# Shaping a minibinder for ERI1 exoribonuclease family member 2

A phenylalanine on a target loop sits at the heart of this site, facing the binder's helix. The target is ERI1 exoribonuclease family member 2 from Amniota, possibly a single domain of it, and the binder is a 67-residue miniprotein.

Target sequence: MATKRLARQLGLIRRKSIAPANGNLGRSKSKQLFDYLIVIDFESTCWNDGKHHHSQEIIEFPAVLLNTSTGQIDSEFQAYVQPQEHPILSEFCMELTGIKQAQVDEGVPLKICLSQFCKWIHKIQQQKNIIFATGISEPSASEVKLCAFVTWSAFL

Starting binder: DISSGFPFLILLTFDKDGNLVLELSVSNPEEMTEEEREKAMKQFRLHLKVAKEFAKERGIKLKVIKR

Folding the sequences together gives this model.
């Protein structure tokens, strides 16, 4: 699962940017904008012909709640999603993603998956006192925990 | 700066008016490999699809920013 690996890498980078304990501890902490990150790296239908990039459909919806101060994954969400336009996975897709036809066949439509994801979001918001970032605003000095959704790629 | 250690970052936030904002930031586009570029565009398209569904269900506007 790439999503957990990416979240762990992000957590490690954030911890390494924190000043040593015997140094100026407050300096590093003042540069962390988000207390939590929801890390999502979707998997989708794919083909090796290069012409299907506009027709890609989500087949796995993985999300983790990363605590930026500890580098730990505090919660996880995962669902397989049934693609509607191209319900039969190519052999290329199954090999690349490791997702089997049976898993998508038992998956839910994206709309249902989004409803399940929103329930998970509401649960963690209550448990962690999270609000999501307000864009350009930076009111980071409060009891509430600031969160954003992210994804990225690290191939090393 | 979240993006400083990564080739790209996709960020989904709300602005002060409650609009959903999807942003793609590329740290160093000149050093981005073809594989990294394909991954970034794939993830951006998928996040955009999800953001559109979410915004539609919530009755809110979606803004898209590249860079």
């Amino acid at each position: 699962m790439a999503t957990k690996r990416l979240a762990r890498q992000l957590g490690l980078i954030r911890r390494k940017s924190i000043a040593p304990a015997n140094g100026n501890l407050g300096r590093s902490k003042s540069k962390q904008l988000f207390d939590y990150l929801i890390v999502i790296d979707f998997e989708s239908t794919c083909w090796n012909d290069g012409k299907h990039h506009h027709s890609q459909e989500i087949i796995e919806f993985p999300a983790v709640l990363l605590n930026t101060s500890t580098g730990q994954i505090d919660s996880e969400f995962q669902a397989y999603v049934q693609p509607q336009e191209h319900p039969i996975l190519s052999e290329f897709c199954m090999e690349l993603t490791g997702i089997k036809q049976a898993q998508v066949d038992e998956g839910v439509p994206l709309k249902i998956c989004l409803s399940q994801f929103c329930k998970w979001i509401h649960k963690i918001q209550q448990q962690k006192n999270i609000i999501f970032a307000t864009g350009i605003s930076e009111p980071s000095a409060s009891e509430v925990k600031l969160c954003a959704f992210v994804t990225w790629s690290a191939f090393l | 700066d979240i993006s400083s250690g990564f080739p790209f970052l996709i960020l989904l936030t709300f602005d002060k008016d409650g609009n959903l904002v999807l942003e793609l930031s590329v740290s160093n586009p000149e050093e981005m490999t073809e594989e990294e570029r394909e991954k970034a565009m794939k993830q951006f398209r998928l996040h955009l699809k999800v953001a559109k569904e979410f915004a539609k269900e919530r009755g809110i506007k979606l803004k898209v920013i590249k860079r």

All structures and binding changes here are computed predictions, not experimental observations.

The binder's first strand pairs with the target strand carrying Phe149 and Thr151, while its helix runs past target Phe42 toward Leu114 and Cys118. Each step makes substitutions in the template, meaning the best design so far.

## Step 1

Does p.Glu53Leu make the binder bind the target better?

Result: Yes, predicted binding goes up. On the binder's helix, Glu53 rests against target Leu114, whereas leucine also reaches Leu110 and Lys111. A nonpolar side chain probably suits this leucine-lined patch, even though binder Lys39 loses its salt bridge to target Asp41. The variant becomes the template.

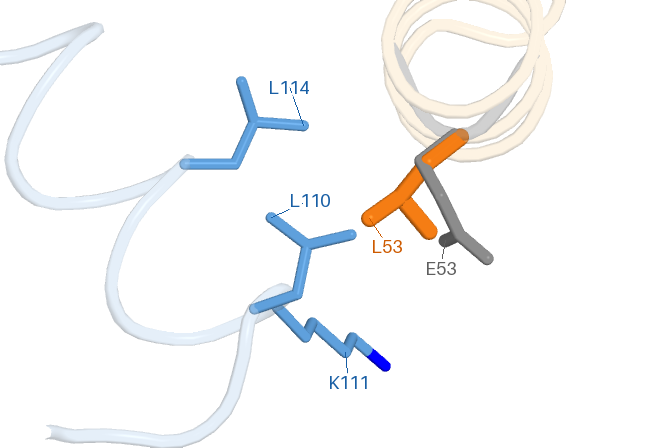
Binder p.Glu53Leu beside target Leu110, Lys111 and Leu114, with the old side chain gray, the new one orange and target residues blue. The close-ups each come from a single predicted structure, whose polar contacts are dashed; a bond that most other predictions lack is treated as absent in the text.

## Step 2

In which direction does affinity move with p.Phe6Ala?

Result: Nowhere much; predicted affinity stays put. Binder loop residue Phe6 touches target Leu10, Ile13 and Trp152, and alanine keeps only Trp152. The ring's extra reach appears dispensable. The template stays.

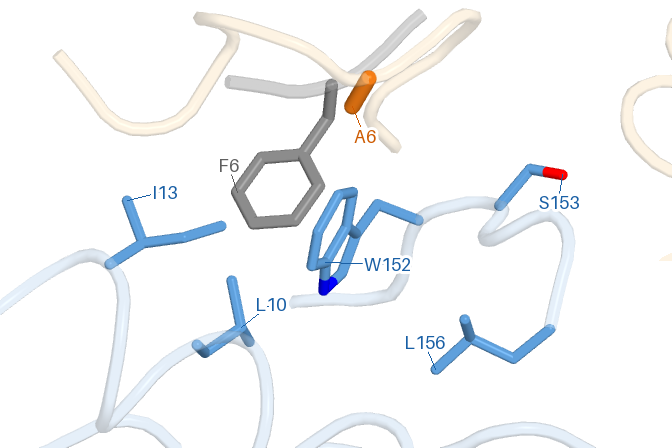
Binder p.Phe6Ala near target Leu10, Ile13 and Trp152.

## Step 3

Is binding better after p.Phe8Lys/p.Phe54Val, or not?

Result: Not better; it is predicted to be far worse. On the binder's strand, Phe8 lies against target Trp152 and Ser153, but lysine meets Ala154 instead. On its helix, Phe54 contacts target Cys118, while valine only grazes Leu114. Losing either aromatic ring could explain the drop, and neither substitution is kept.

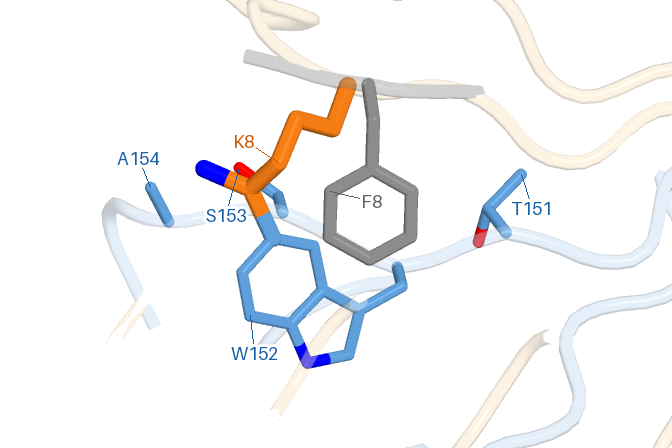
Binder p.Phe8Lys near target Trp152, Ser153 and Ala154.

## Step 4

Would the p.Leu12Tyr/p.Phe14Asn variant outcompete the template for the target?

Result: No, it is predicted to lose. Binder Tyr12 still touches target Phe149 but lacks leucine's backbone hydrogen bond to it. Binder Asn14 gives up the contact with target Phe132 and the backbone bond to Ala133. The binder shifts, and its Ile10 unpairs from target Thr151. Disrupted strand pairing is the likely cost, and the template stands.

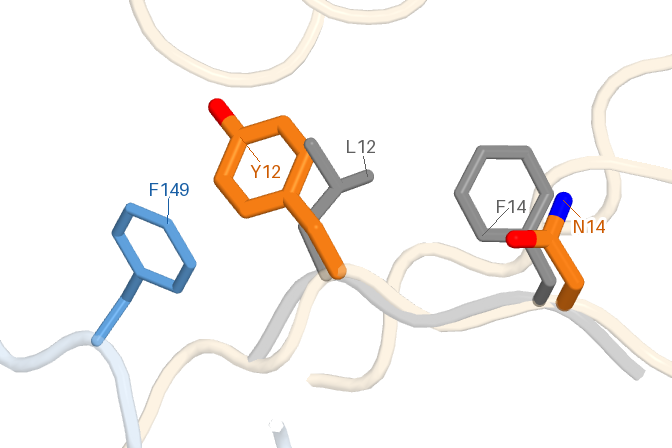
Binder p.Leu12Tyr/p.Phe14Asn near target Phe149, with the old binder laid onto the new pose.

## Step 5

What does p.Gly5Phe/p.Leu53Asn do to affinity?

Result: It sharply lowers predicted affinity. In the binder's loop, Phe5 finds target Ile13 and Ser17, where glycine has no lasting partner. Binder Asn53, however, only brushes target Leu110 and Leu114, and the binder moves. Given step 1, a polar side chain on this patch is the likelier cause. Both substitutions are dropped.

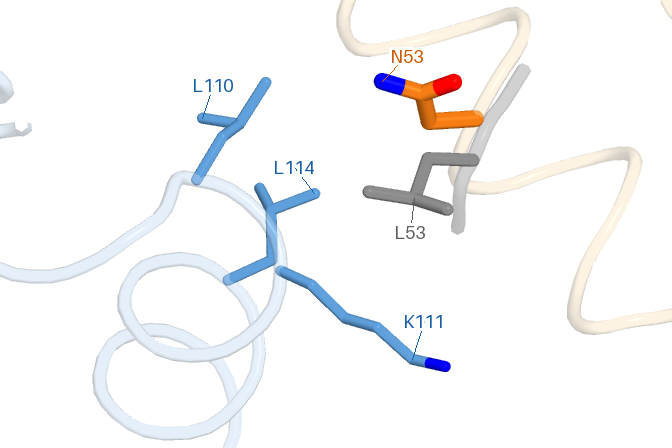
Binder p.Leu53Asn near target Leu110, Lys111 and Leu114.

## Step 6

Is p.Pro7Lys/p.His47Trp likely to hurt the interaction?

Result: No, it is predicted to help. Binder His47, on the helix, contacts target Ile40, Phe42 and Thr151. Tryptophan gives up a hydrogen bond to the Ile40 backbone but keeps that packing and adds target Phe149 and Val150, plausibly filling a nonpolar hollow. In the binder's loop, Lys7 retains proline's contact with target Ser153 and adds Phe155, while binder Phe8 gains a backbone bond to Ser153. The credit cannot be divided, and both substitutions enter the template.

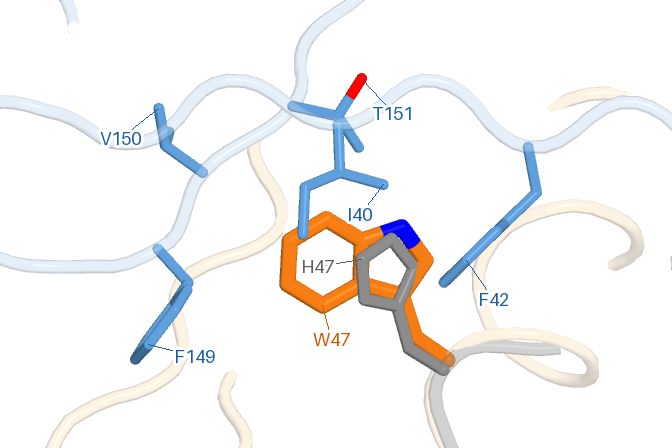
Binder p.His47Trp among target Ile40, Phe42, Phe149, Val150 and Thr151.

## Step 7

Does p.Lys42Arg improve binding?

Result: No, computed binding stays about the same. At this binder helix position, both long, positive side chains lean on target Gln56, so they seem interchangeable. The template keeps lysine.

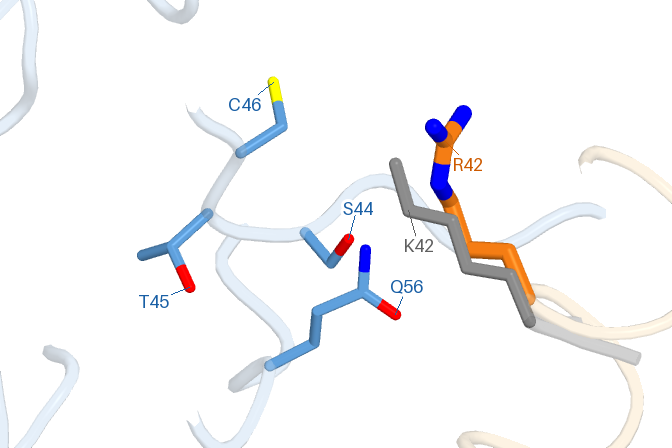
Binder p.Lys42Arg near target Ser44, Thr45, Cys46 and Gln56.

## Step 8

Which way does affinity go with p.Phe14Glu?

Result: Neither way; modelled affinity holds roughly level. Like phenylalanine, binder Glu14 touches target Phe132 and makes backbone hydrogen bonds with Phe132 and Thr134. This strand position apparently needs no ring while its backbone stays paired. The template is unchanged.

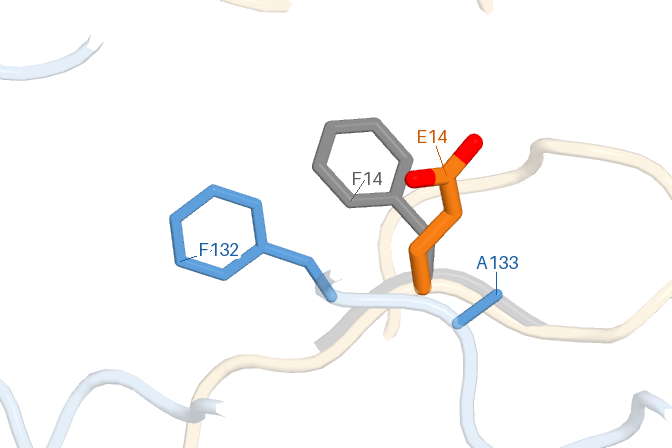
Binder p.Phe14Glu near target Phe132 and Ala133.

## Step 9

Is binding better after p.Leu46Asp/p.Trp47Thr, or not?

Result: Not better; it is predicted to be about unchanged. On the binder's helix, Asp46 keeps leucine's contacts with target Phe42 and Ile58 and adds hydrogen bonds to Ser44 and Gln56. Binder Thr47 hydrogen-bonds to target Thr151 but loses tryptophan's wider packing. A gain and a loss may be cancelling, and the template stays.

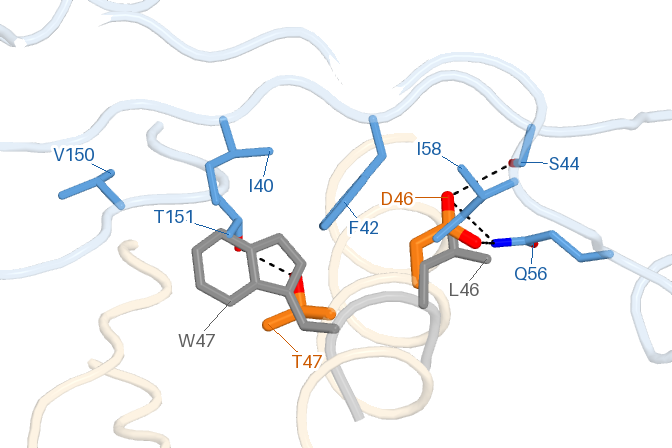
Binder p.Leu46Asp/p.Trp47Thr near target Phe42, Ser44, Gln56, Ile58 and Thr151.

## Step 10

Would p.Gln43Ile/p.Arg58Met outcompete the template?

Result: No, it is expected to lose by a wide margin. Binder Gln43, on the helix, hydrogen-bonds to target Asp41 and the Phe42 backbone. Isoleucine's side chain cannot make such bonds and finds no stable contact, and the binder shifts. Binder Arg58 only skims target Cys118 and methionine has no steady partner, so losing glutamine probably matters more. Neither substitution is kept.

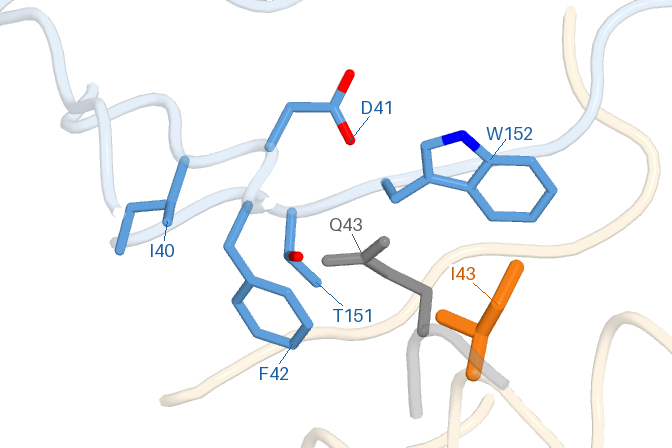
Binder p.Gln43Ile near target Ile40, Asp41 and Phe42.

## Step 11

What does p.Phe8Trp/p.Leu46Asp do to affinity?

Result: It raises predicted affinity. Binder Trp8 preserves phenylalanine's contacts with target Trp152 and Ser153 and adds backbone hydrogen bonding to Ser153. Binder Asp46 again bonds to target Ser44 and Gln56, polar partners that leucine's side chain cannot satisfy, now with binder Trp47 intact. This fits the trade-off suggested in step 9, though either substitution may contribute. Both join the template.

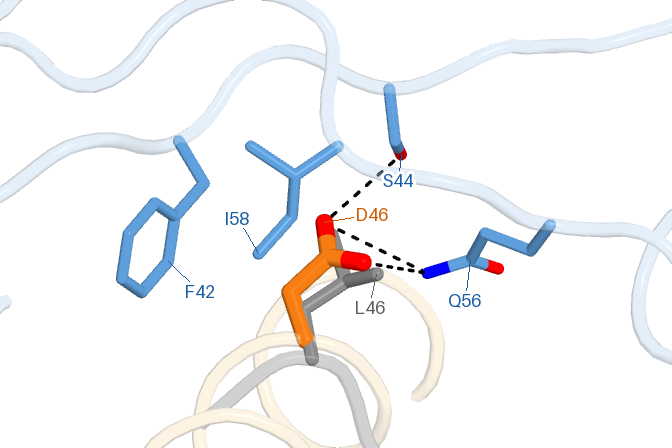
Binder p.Leu46Asp among target Phe42, Ser44, Gln56 and Ile58.

## Step 12

Is p.Thr13Phe/p.Val50Leu likely to harm the interaction?

Result: Yes, predicted binding is far worse. In the template, strand residue Thr13 lightly touches target Phe34 and Ala148, and helix residue Val50 nestles against target Phe42 and Phe61. The variant cannot be placed reliably, so its contacts offer no explanation. Crowding by either larger side chain is possible. The template stands.

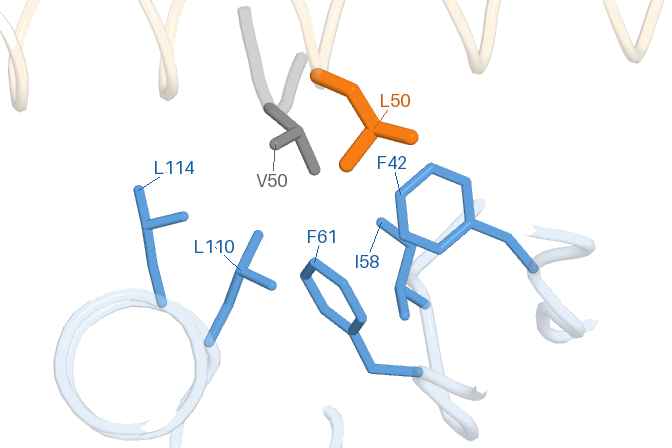
Binder p.Val50Leu near target Phe42, Ile58 and Phe61, with the variant laid onto the template's pose.

## Step 13

Does p.Gly5Gln make the binder bind better?

Result: No, predicted binding is much the same. Binder Gly5 grazes target Ala154 and Phe155, and glutamine makes equally faint contact with Lys16, Phe155 and Leu156. This loop position seems peripheral, and the template keeps glycine.

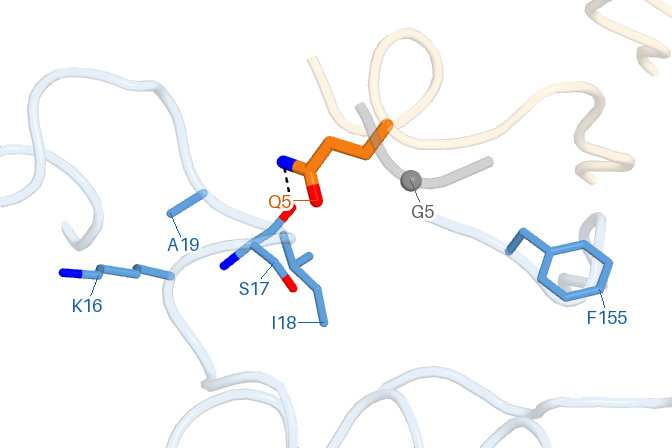
Binder p.Gly5Gln near target Lys16, Ser17 and Phe155.

## Step 14

Where does affinity move with p.Ser3Ala/p.Lys42Tyr?

Result: Computed affinity stays about where it is. Binder loop position 3 has no lasting contact in either form. Binder Tyr42 trades lysine's hydrogen bonds to target Ser44 and the Thr45 backbone for a bond to the Ser44 backbone and packing against Ser44 and Gln56. The exchange looks even, and neither substitution is adopted.

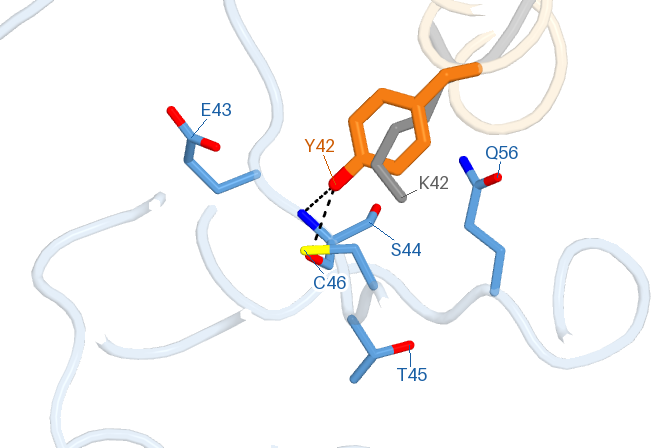
Binder p.Lys42Tyr near target Ser44, Thr45 and Gln56.

## Step 15

Is binding better after p.Trp8Phe/p.Asp46Lys, or not?

Result: Not better; it is predicted to be far worse. The template's Trp8 lies on target Trp152 and its Asp46 bonds to target Ser44 and Gln56, but the variant has no trustworthy placement for comparison. Because earlier templates accommodate Phe8, suspicion falls on Lys46, whose length or positive charge may not suit the site. The template is retained.

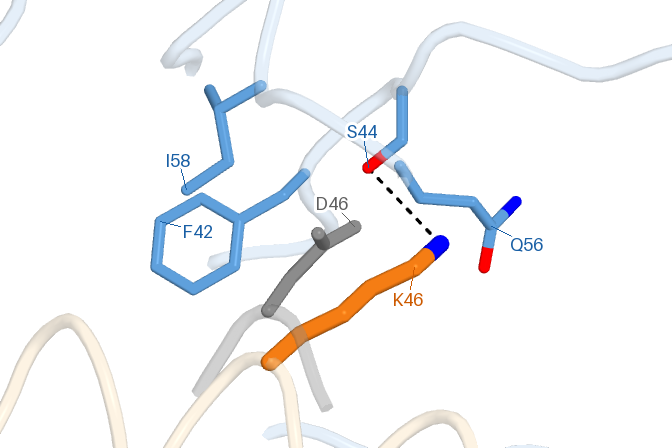
Binder p.Asp46Lys near target Phe42, Ser44, Gln56 and Ile58.

## Step 16

Would p.Thr13Ile outcompete the template?

Result: No, it is predicted to bind worse. Binder Thr13 only brushes target Phe34 and Ala148, while isoleucine settles against Thr134. The binder shifts, and its Trp8 comes away from target Trp152. The bulkier, nonpolar side chain seems to gain a local contact at the expense of the strand's other end. Threonine stays.

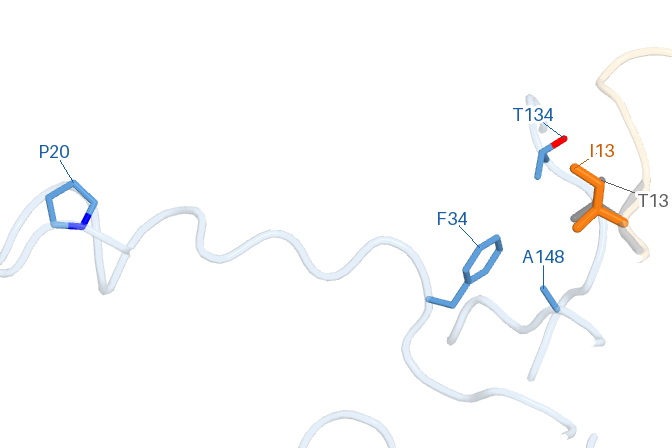
Binder p.Thr13Ile near target Pro20, Phe34, Thr134 and Ala148.

## Step 17

What does p.Asp46Trp do to affinity?

Result: It greatly lowers predicted affinity. Binder Trp46 spreads over target Ser44, Gln56, Glu57 and Ile58, without aspartate's hydrogen bonds or its Phe42 contact. The binder moves, and its Gln43 loses the bond to target Asp41. The ring is probably too large here, and the template keeps aspartate.

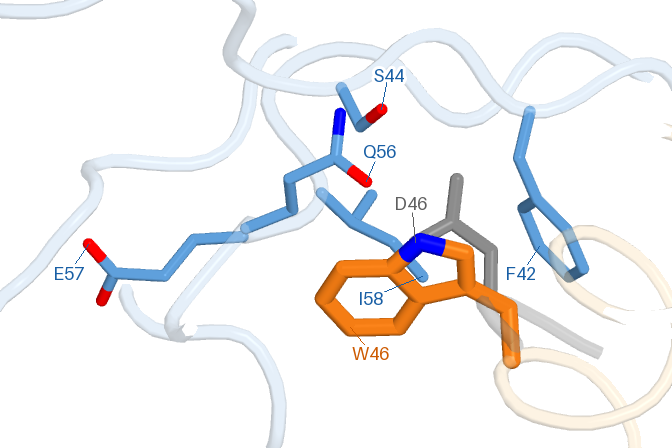
Binder p.Asp46Trp near target Phe42, Ser44, Gln56, Glu57 and Ile58.

## Step 18

Is p.Gly5Tyr/p.Lys42Thr likely to hurt the interaction?

Result: No, predicted binding stays about the same. Binder Tyr5 rests on target Phe155, which glycine hardly reaches. The shorter binder Thr42 loses hydrogen bonds to target Ser44 and Thr45 but keeps the backbone bond to Gln56. Both positions appear tolerant, as in steps 7, 13 and 14. The template is unchanged.

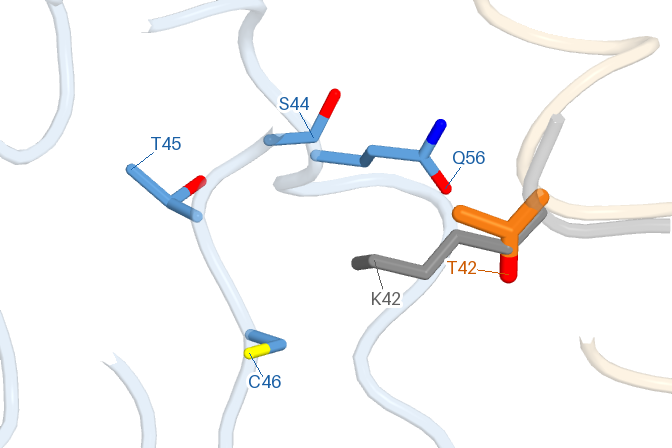
Binder p.Lys42Thr near target Ser44, Thr45, Cys46 and Gln56.

## What this target wants from a binder

The best design is the template from step 11, carrying p.Pro7Lys/p.Phe8Trp/p.Leu46Asp/p.His47Trp/p.Glu53Leu. It is predicted to bind far better than the starting binder, and its interface is modelled with confidence.

Final binder: DISSGFKWLILLTFDKDGNLVLELSVSNPEEMTEEEREKAMKQFRDWLKVAKLFAKERGIKLKVIKR

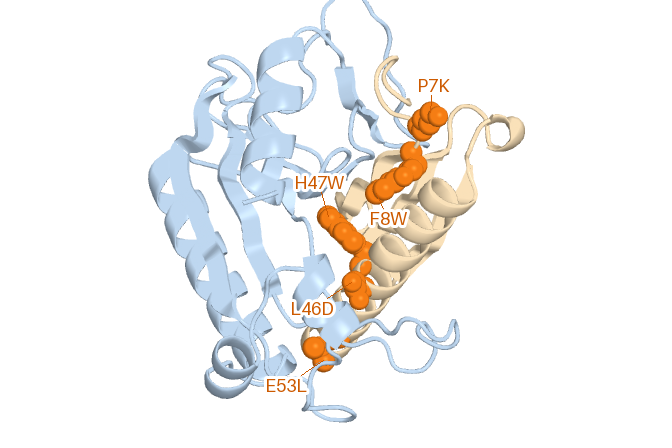
The whole final complex, with the target pale blue, the binder pale orange and side chains that differ from the start as orange spheres.

The predictions favor a binder strand whose backbone pairs with the target: binder positions 8, 10, 12 and 14 bond to target Ser153, Thr151, Phe149 and Thr134, respectively. They also point to an aromatic side chain at binder position 8, against target Trp152, and to keeping the small threonine at 13.

Along the binder's helix, they favor hydrogen-bonding side chains followed by nonpolar ones. Gln43 bonds to target Asp41, and the compact Asp46 to target Ser44 and Gln56. Trp47 and Val50 pack around target Phe42, Leu53 covers target Leu110 and Leu114, and Phe54 meets target Cys118. Among the gains, only that of binder Leu53 comes from a lone substitution.

Binder positions 3, 5, 6 and 42 look forgiving, and 14 accepts glutamate. The predictions disfavor tryptophan or lysine at 46, polar side chains at 53 and added bulk at 13. Paired substitutions also caution against removing Gln43, stripping the rings from 8 and 54, or disturbing the strand's backbone pairing.